A minibinder against a DUF4296 domain-containing protein

The surface this binder covers is a largely hydrophobic stretch across several helices of a DUF4296 domain-containing protein from Cytophagia. Aliphatic and aromatic side chains line it, with acidic residues and a few basic ones around them. The binder is a 71-residue, three-helix minibinder that meets this surface with its second and third helices. Every structure and binding outcome here is computed, and none is measured.

Target sequence: MSLFILACSNEKKPERLLSEAEMTRVIIEIYINEERINRMNLRRDSAEKIFSLAKPIIFEKIGVSDTLFRESLTYYAANPVALEKIYAVVVDSLNLMEQRLTVKPEEVQ

Starting binder: RRRAQEKALRNAFEEFEDRYADKGDDDDDEYDRYRRMFRLVIRLYLFFGGDDEDLFEAFVNFARYLLEAAQ

Predicted complex (target, then binder):
Amino acid sequence: MSLFILACSNEKKPERLLSEAEMTRVIIEIYINEERINRMNLRRDSAEKIFSLAKPIIFEKIGVSDTLFRESLTYYAANPVALEKIYAVVVDSLNLMEQRLTVKPEEVQ
Amino acid sequence: RRRAQEKALRNAFEEFEDRYADKGDDDDDEYDRYRRMFRLVIRLYLFFGGDDEDLFEAFVNFARYLLEAAQ
Repeated sequence: MSLFILACSNEKKPERLLSEAEMTRVIIEIYINEERINRMNLRRDSAEKIFSLAKPIIFEKIGVSDTLFRESLTYYAANPVALEKIYAVVVDSLNLMEQRLTVKPEEVQ
Repeated sequence: RRRAQEKALRNAFEEFEDRYADKGDDDDDEYDRYRRMFRLVIRLYLFFGGDDEDLFEAFVNFARYLLEAAQ
């Protein structure tokens, strides 16, 4: 029964590919964490250190490995219609969240 | 070569902004969506720090795709 570790797994198509919805969530979480760090008004070197530490925490919180996300991203980037669809949802979600939070008058230049 | 790749991606974004800077009509909502998509693509690439050349090439091609889709 030890032959199961030789079962074919095609590296070109990962066994676990993040769904478009999962991709959307990860990209949004990355964006939100970047904005949170930016709002701390830290020196650039301190912000870079905090961002480095935040990366594995983001993936652990979502339950997705960095490697799986990067492999999925490479797959979707080769399918630009699908990746555009993911980013369209990301943009729409961010716009809606920001509209609800900002109330607008303070952000008008 | 990561430095040159970053510069190429930022130059494509500046070209996009320059090309569509005067759009102030009914296309504004769609233009703004593509503009924000483009910015998010650049931010996501920088998040990984350019440690994957295949991913960089894919992002450059996707940025070019977005420029064409925004027309």

On binder helix 2, R33, R36 and R43 pair with target carboxylates, M37, L40 and V41 gather around target Y87, and L44, F47 and F48 cover the region around target I30 and F69. Helix 3 runs along the target from L73 to E84. Each candidate is made from the current lead, initially this starting design, and compared with it. Substitutions always refer to the binder.

Candidate 1. In simulations of the complex, the L40W+F47N variant is predicted to bind less favorably than the current lead. Binder L40 normally sits against target Y31, Y87 and L94, and binder F47 against target I30, K55 and F59. The variant cannot be placed reliably, so its contacts are unknown. Crowding by tryptophan and the loss of a hydrophobic ring are both plausible causes.

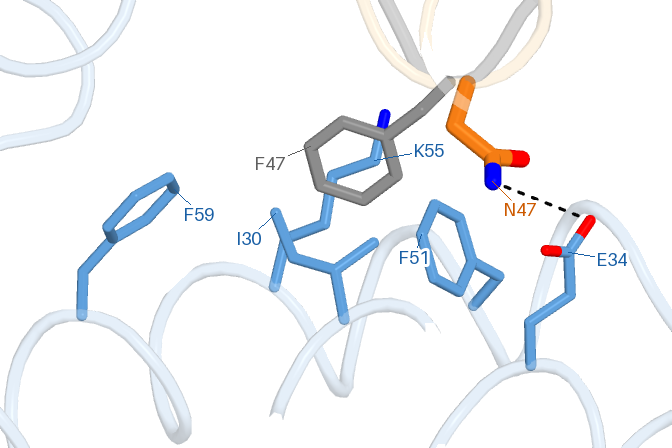
F47N near target I30, E34, F51, K55 and F59, with the old side chain gray, the new one orange and target residues blue. These views use one predicted model apiece and draw its polar contacts as dashes; the text counts only contacts that most of the models share.

Candidate 2. With R36Y+M37W+F47M, predicted binding deteriorates. Tyrosine hydrogen-bonds to target N95 and E98 but cannot reproduce the arginine's salt bridge to E98. Tryptophan trades target E84 and A88 for L83, and methionine does not reach target F59. The binder shifts, its R39 finding target E35 while its R33 leaves target D92, so the cost is hard to localize.

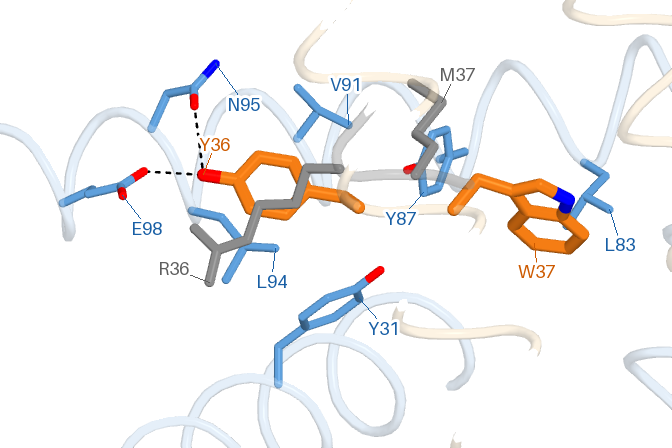
R36Y and M37W near target Y31, L83, Y87, N95 and E98, with the old binder laid onto the new pose.

Candidate 3. Think of D32R+F48L+D54E as a predicted upgrade to binding. Leucine at 48 keeps the phenylalanine's contacts with target F69 and R70, and backbone hydrogen bonds appear to target K55 and R70. On helix 3, the longer E54 reaches target T74, while binder R32 makes no lasting contact. A smaller residue may let the end of helix 2 settle better, though its effect is not isolated. All three substitutions carry forward.

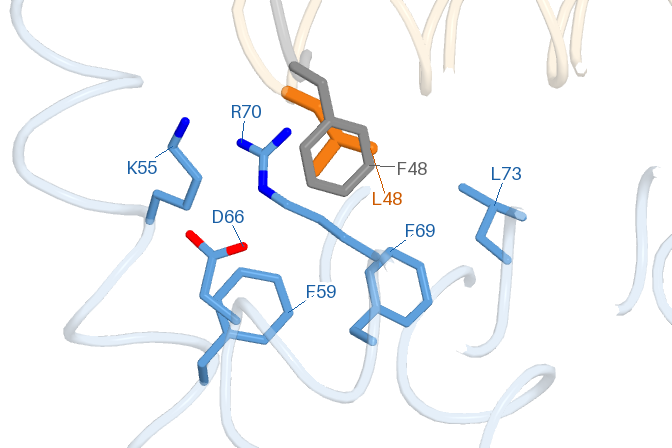
F48L among target K55, F59, F69 and R70.

Candidate 4. In the event of R43K+L44V, computed affinity will probably stay put. Lysine keeps the salt bridge to target E34 but loses the one to E35. Valine retains target I27 and F69 and exchanges I30 and L73 for Y87. Preserving charge and hydrophobic character seems sufficient here, and the current lead stands.

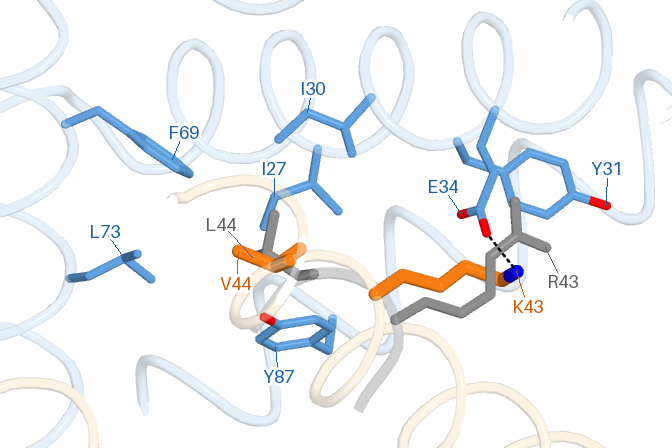
R43K and L44V beside target I27, Y31, E34, F69 and Y87.

Candidate 5. Given F47Y+L55A, the variant is expected to fall far short of the current lead in binding. Binder F47 lies against target I30, E34, K55 and I58, and binder L55 covers target L73. No dependable pose emerges for the variant. The added hydroxyl may be hard to bury, or alanine may leave a gap under helix 3.

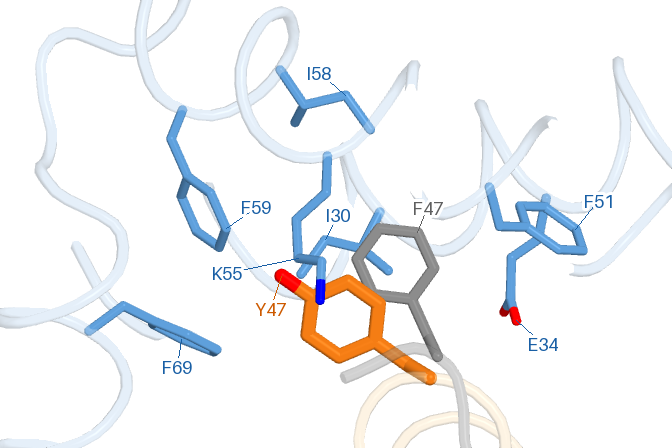
F47Y near target I30, E34, K55 and I58, with the variant laid onto the earlier pose.

Candidate 6. In simulations, the F13L+D25N variant shows more favorable predicted binding than the current lead. Binder position 13 is in helix 1 and position 25 is in a loop, and neither steadily touches the target before or after. The contacts do not explain the gain, which might come through the binder's own fold. Both substitutions are kept.

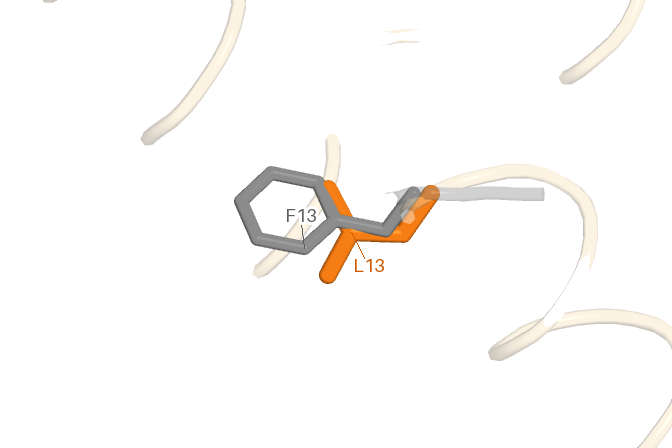
F13L, with no target residue close enough to be drawn.

Candidate 7. With M37V+L40W+R43H, modelled binding deteriorates sharply. Valine keeps target Y87 but loses E84 and A88, and tryptophan swaps target L94 for I27. Histidine hydrogen-bonds to target E34, but the arginine's salt bridges to E34 and E35 are gone, as expected of a shorter, mostly neutral side chain. Binder R33 and Y34 also lose their polar links, suggesting a disturbance along much of helix 2.

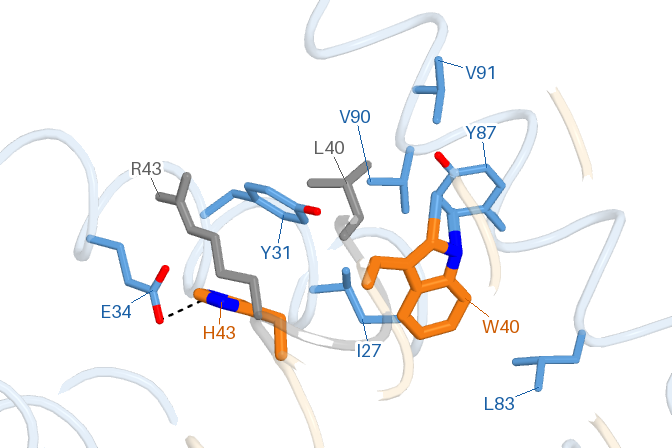
L40W and R43H against target I27, Y31, E34 and Y87.

Candidate 8. Think of N11D+L44R+F59I as neutral for predicted binding. Arginine keeps target I30 and F69 and gives up I27 and L73, gaining a salt bridge to target E34. Binder I59 holds target L73 but not A77, and binder D11 has no steady contact. The new ion pair may roughly offset the lost packing. The current lead is unchanged.

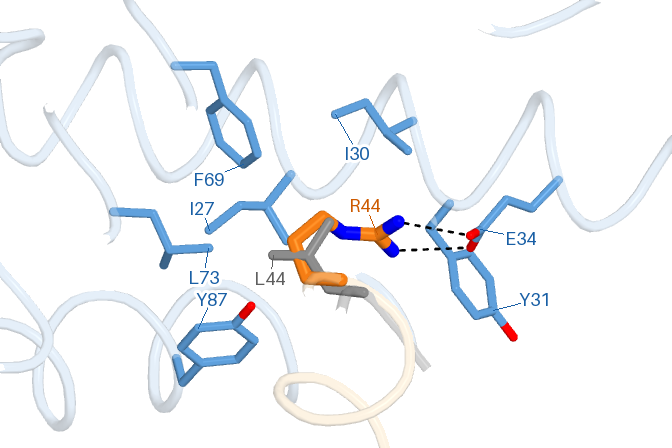
L44R among target I27, I30, E34, F69 and L73.

Candidate 9. In the event of R36Y+Y65M, affinity is predicted to drop steeply. Binder R36 hydrogen-bonds to target Y31 and N95, lies along V91 and L94, and pairs with E98, whereas tyrosine only grazes V91. On helix 3, methionine keeps target P80 but loses V81 and the hydrogen bond to E84. Both sites give up a combination of packing and polar bonding, which may explain the size of the drop.

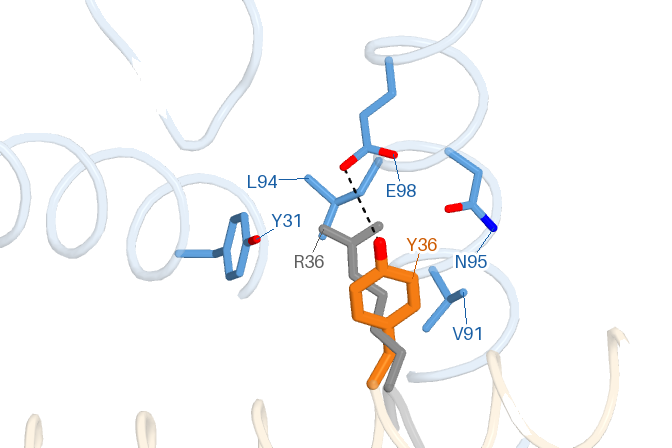
R36Y near target Y31, V91, L94, N95 and E98.

Candidate 10. Given D28E+R33K+L44R, the variant is expected to bind less well than the current lead. Lysine preserves the salt bridge to target D92 and adds A88, arginine again pairs with target E34 and leaves L73, and binder E28 stays off the interface. Binder R3 finds target E48, but binder E6 also approaches that carboxylate. This repulsion, or binder F62 parting from target Y87, could contribute, though the contacts give no clear answer.

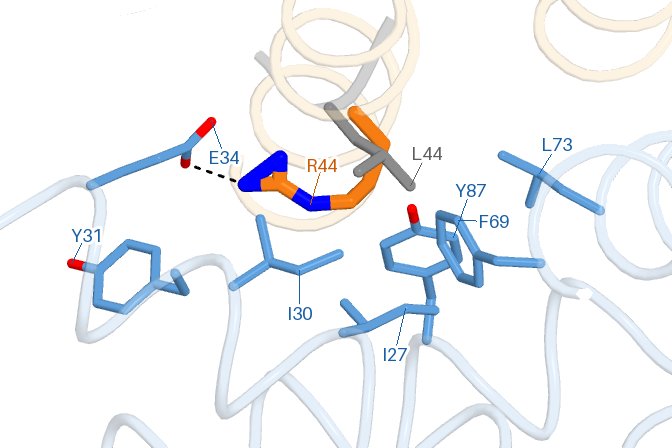
L44R beside target I27, I30, E34 and F69.

Candidate 11. In simulations, the R36Y+L48P variant is predicted to bind far less favorably than the current lead. Tyrosine rests against target Y31, V91 and L94, but offers E98 a hydrogen bond in place of a salt bridge. Proline touches only target R70, losing the leucine's backbone hydrogen bonds and its packing against target F59 and F69. Lacking an amide hydrogen, proline may also distort the end of helix 2.

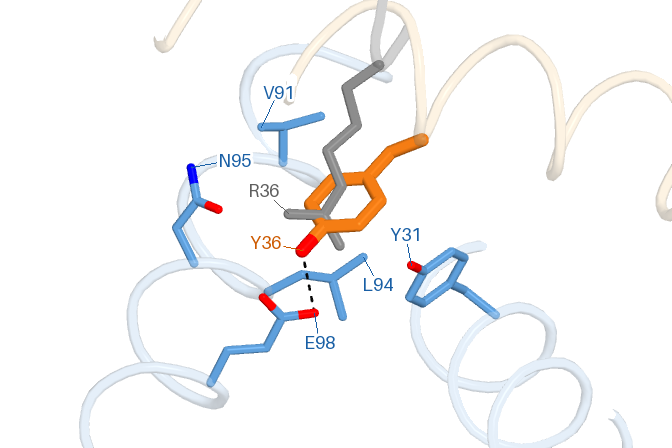
R36Y against target Y31, V91, L94 and E98.

Candidate 12. With R1N+R33K, predicted binding improves. Lysine keeps the salt bridge to target D92 and adds packing against A88, while binder position 1 has no steady contact in either form. Binder R3 pairs with target E48, this time without the close like charge seen in candidate 10. Either new contact could help, and both substitutions join the current lead.

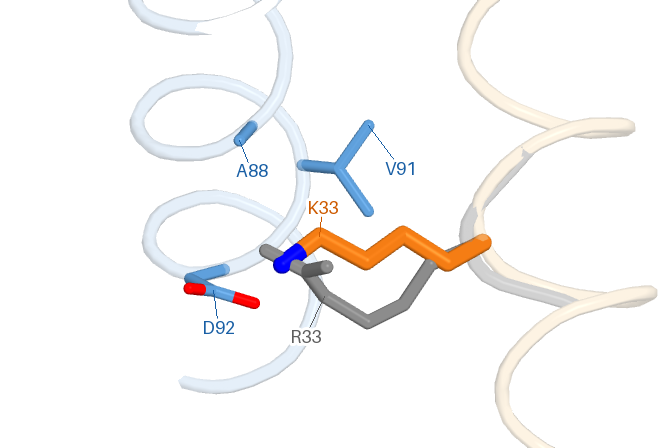
R33K beside target A88, V91 and D92.

Candidate 13. Think of L44R+F59I+A63F as an upgrade to modelled binding. Arginine again trades target I27 and L73 for a salt bridge to E34, still lying against I30 and F69. Binder I59 leaves target L73 and only brushes A77, and binder F63 has no steady contact. Elsewhere, binder K33, A58 and L66 pick up target V91, A77 and E84, respectively. Helix 3 may be seated better, but A63F cannot take sole credit, since candidate 8 also differs at binder positions 1, 11 and 33. All three substitutions carry forward.

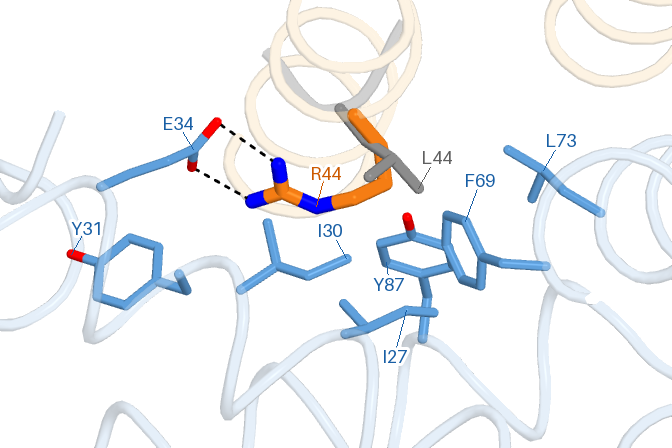
L44R among target I30, E34, F69 and L73.

Candidate 14. In the event of Y31D+L40H+R43Y, computed affinity will probably fall a long way. The binder's own position 31 makes no steady contact before or after. Histidine keeps target Y31 and Y87 but loses L94, and tyrosine merely skims target E34, where arginine pairs with E34 and E35. A polar ring on a hydrophobic patch and a neutral one facing carboxylates both look poorly matched.

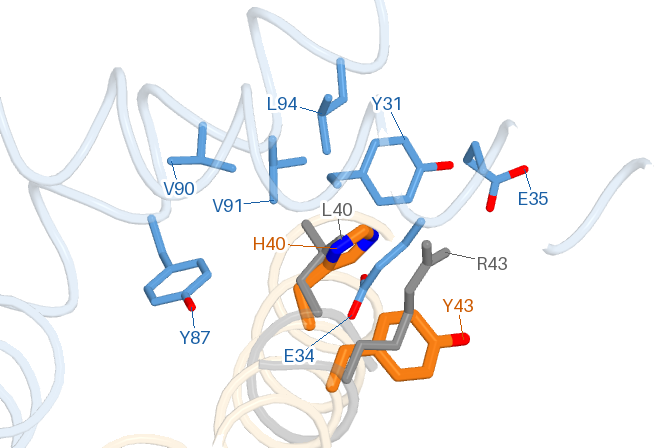
L40H and R43Y near target Y31, E34, E35, Y87 and L94.

Candidate 15. Given R36P+L40M+F47Q, binding is expected to fall well short of the current lead's. These substitutions replace the binder's partner for target E98, its leucine against target Y87, and its ring against target I30, I58 and F59. The variant has no trustworthy pose. Proline within a helix and glutamine on a hydrophobic surface are likely liabilities, but methionine's effect cannot be separated out.

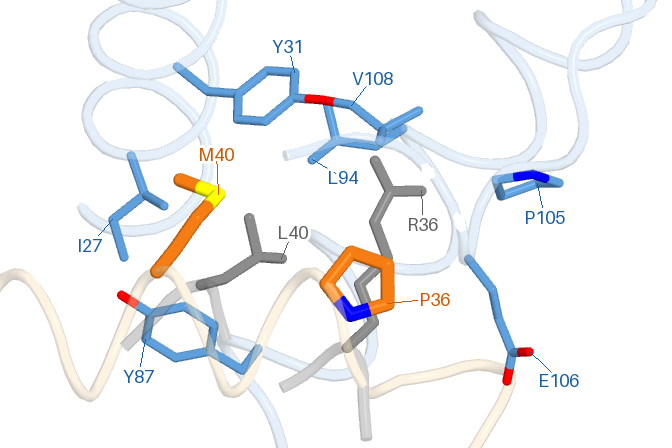
R36P and L40M near target I27, Y31, Y87 and L94, with the variant laid onto the earlier pose.

Candidate 16. In simulations, the R43L+L48M variant has much less favorable computed binding than the current lead. Leucine at 43 hardly reaches target E34 and cannot form the arginine's salt bridges. Methionine retains target F69 and R70 but loses target F59 and the backbone hydrogen bonds. The result fits a need for positive charge at binder 43, though both changes may matter.

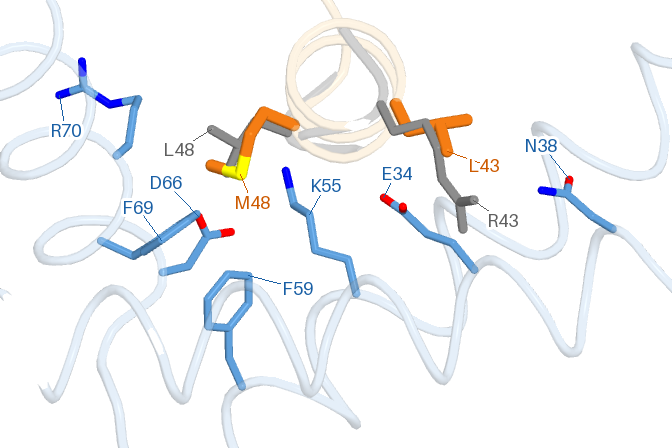
R43L and L48M near target E34, K55, F59, F69 and R70.

Candidate 17. With R36P+I59R, predicted binding deteriorates severely. Of the arginine's network at binder 36, proline retains only target V91, and binder R59 loses even the isoleucine's faint contact with target A77. The binder moves, its K33 leaving target D92 for E84. Proline may be disrupting helix 2 as well as removing a charge.

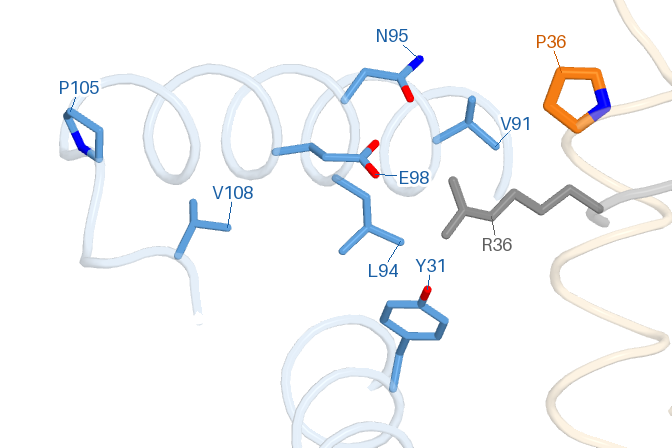
R36P near target Y31, V91, L94, N95 and E98.

Candidate 18. Think of E6R+L48I+E54R as a downgrade to computed binding. Isoleucine loses target F59 and the backbone hydrogen bond to target R70. Binder R54 keeps target T74 and adds a salt bridge to E71, while binder R6 finds no steady partner. Beta branching may suit the helix end poorly, and the added ion pair does not rescue the combination.

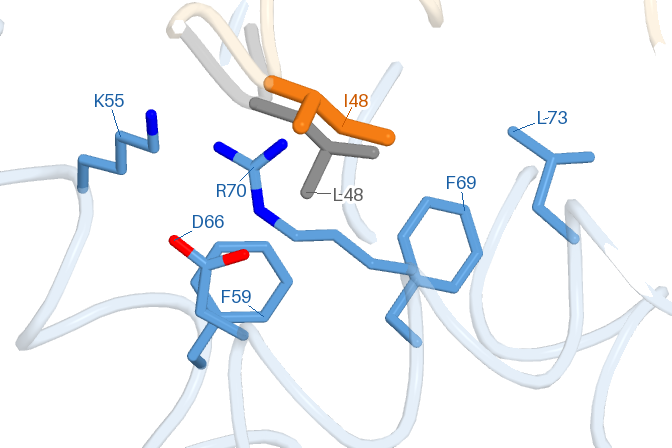
L48I among target K55, F59, F69 and R70.

Candidate 19. Given R3I+F47L+L55I, the variant is expected to trail the current lead in binding by a wide margin. Isoleucine at 3 forfeits the salt bridge to target E48. Leucine at 47 touches only target E34, leaving I30, K55, I58 and F59, and isoleucine at 55 moves from target L73 and T74 to R70. Binder R44 and L48 lose packing too, so this whole end of the interface appears to loosen.

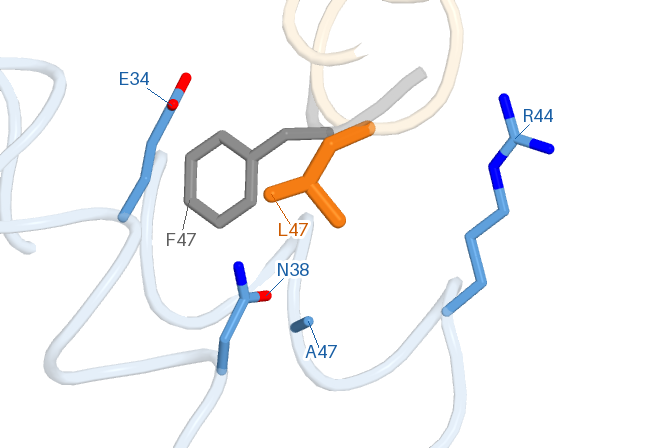
F47L near target E34, N38, R44 and A47, with the old binder laid onto the new pose.

The best design overall is candidate 13, which is predicted to bind far better than the start. It carries R1N+F13L+D25N+D32R+R33K+L44R+F48L+D54E+F59I+A63F.

Final binder: NRRAQEKALRNALEEFEDRYADKGNDDDDEYRKYRRMFRLVIRRYLFLGGDDEELFEAIVNFFRYLLEAAQ

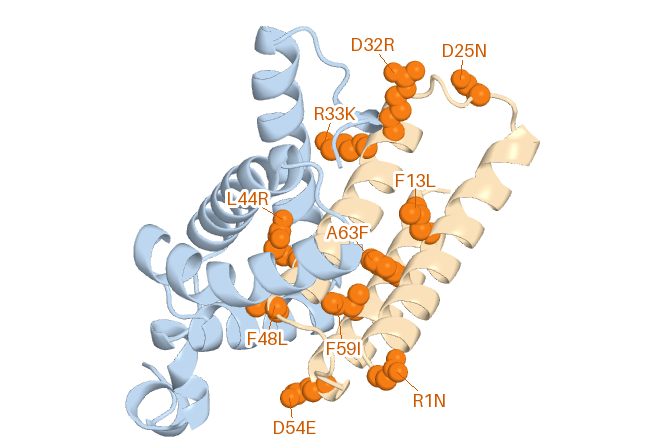
The whole final complex, with the target pale blue, the binder pale orange and side chains that differ from the start as orange spheres.

Because the substitutions come in groups, preferences at single positions remain inferences. The predictions favor a helix 2 that presents positive charges to the target's acidic residues: lysine or arginine at binder 33 for target D92, arginine at binder 36 for target E98 and its neighbors, and arginine or lysine at binder 43 for target E34. Binder 44 accommodates an aliphatic residue or, in some backgrounds, an arginine that both packs and reaches target E34.

Between those charges, the models favor closely fitted hydrophobic side chains: binder M37 and L40 around target Y87, binder F47 against target I30, I58 and F59, and binder L48 beside target F69. On helix 3, they favor keeping L55 over target L73, and the aromatic F62 and Y65 by target P80 and E84. The changes to avoid are those that accompany weaker predicted binding: uncharged residues at binder 36 or 43, proline in helix 2, bulky or polar rings at 40, smaller or more polar replacements for F47, and proline, methionine or isoleucine in place of L48.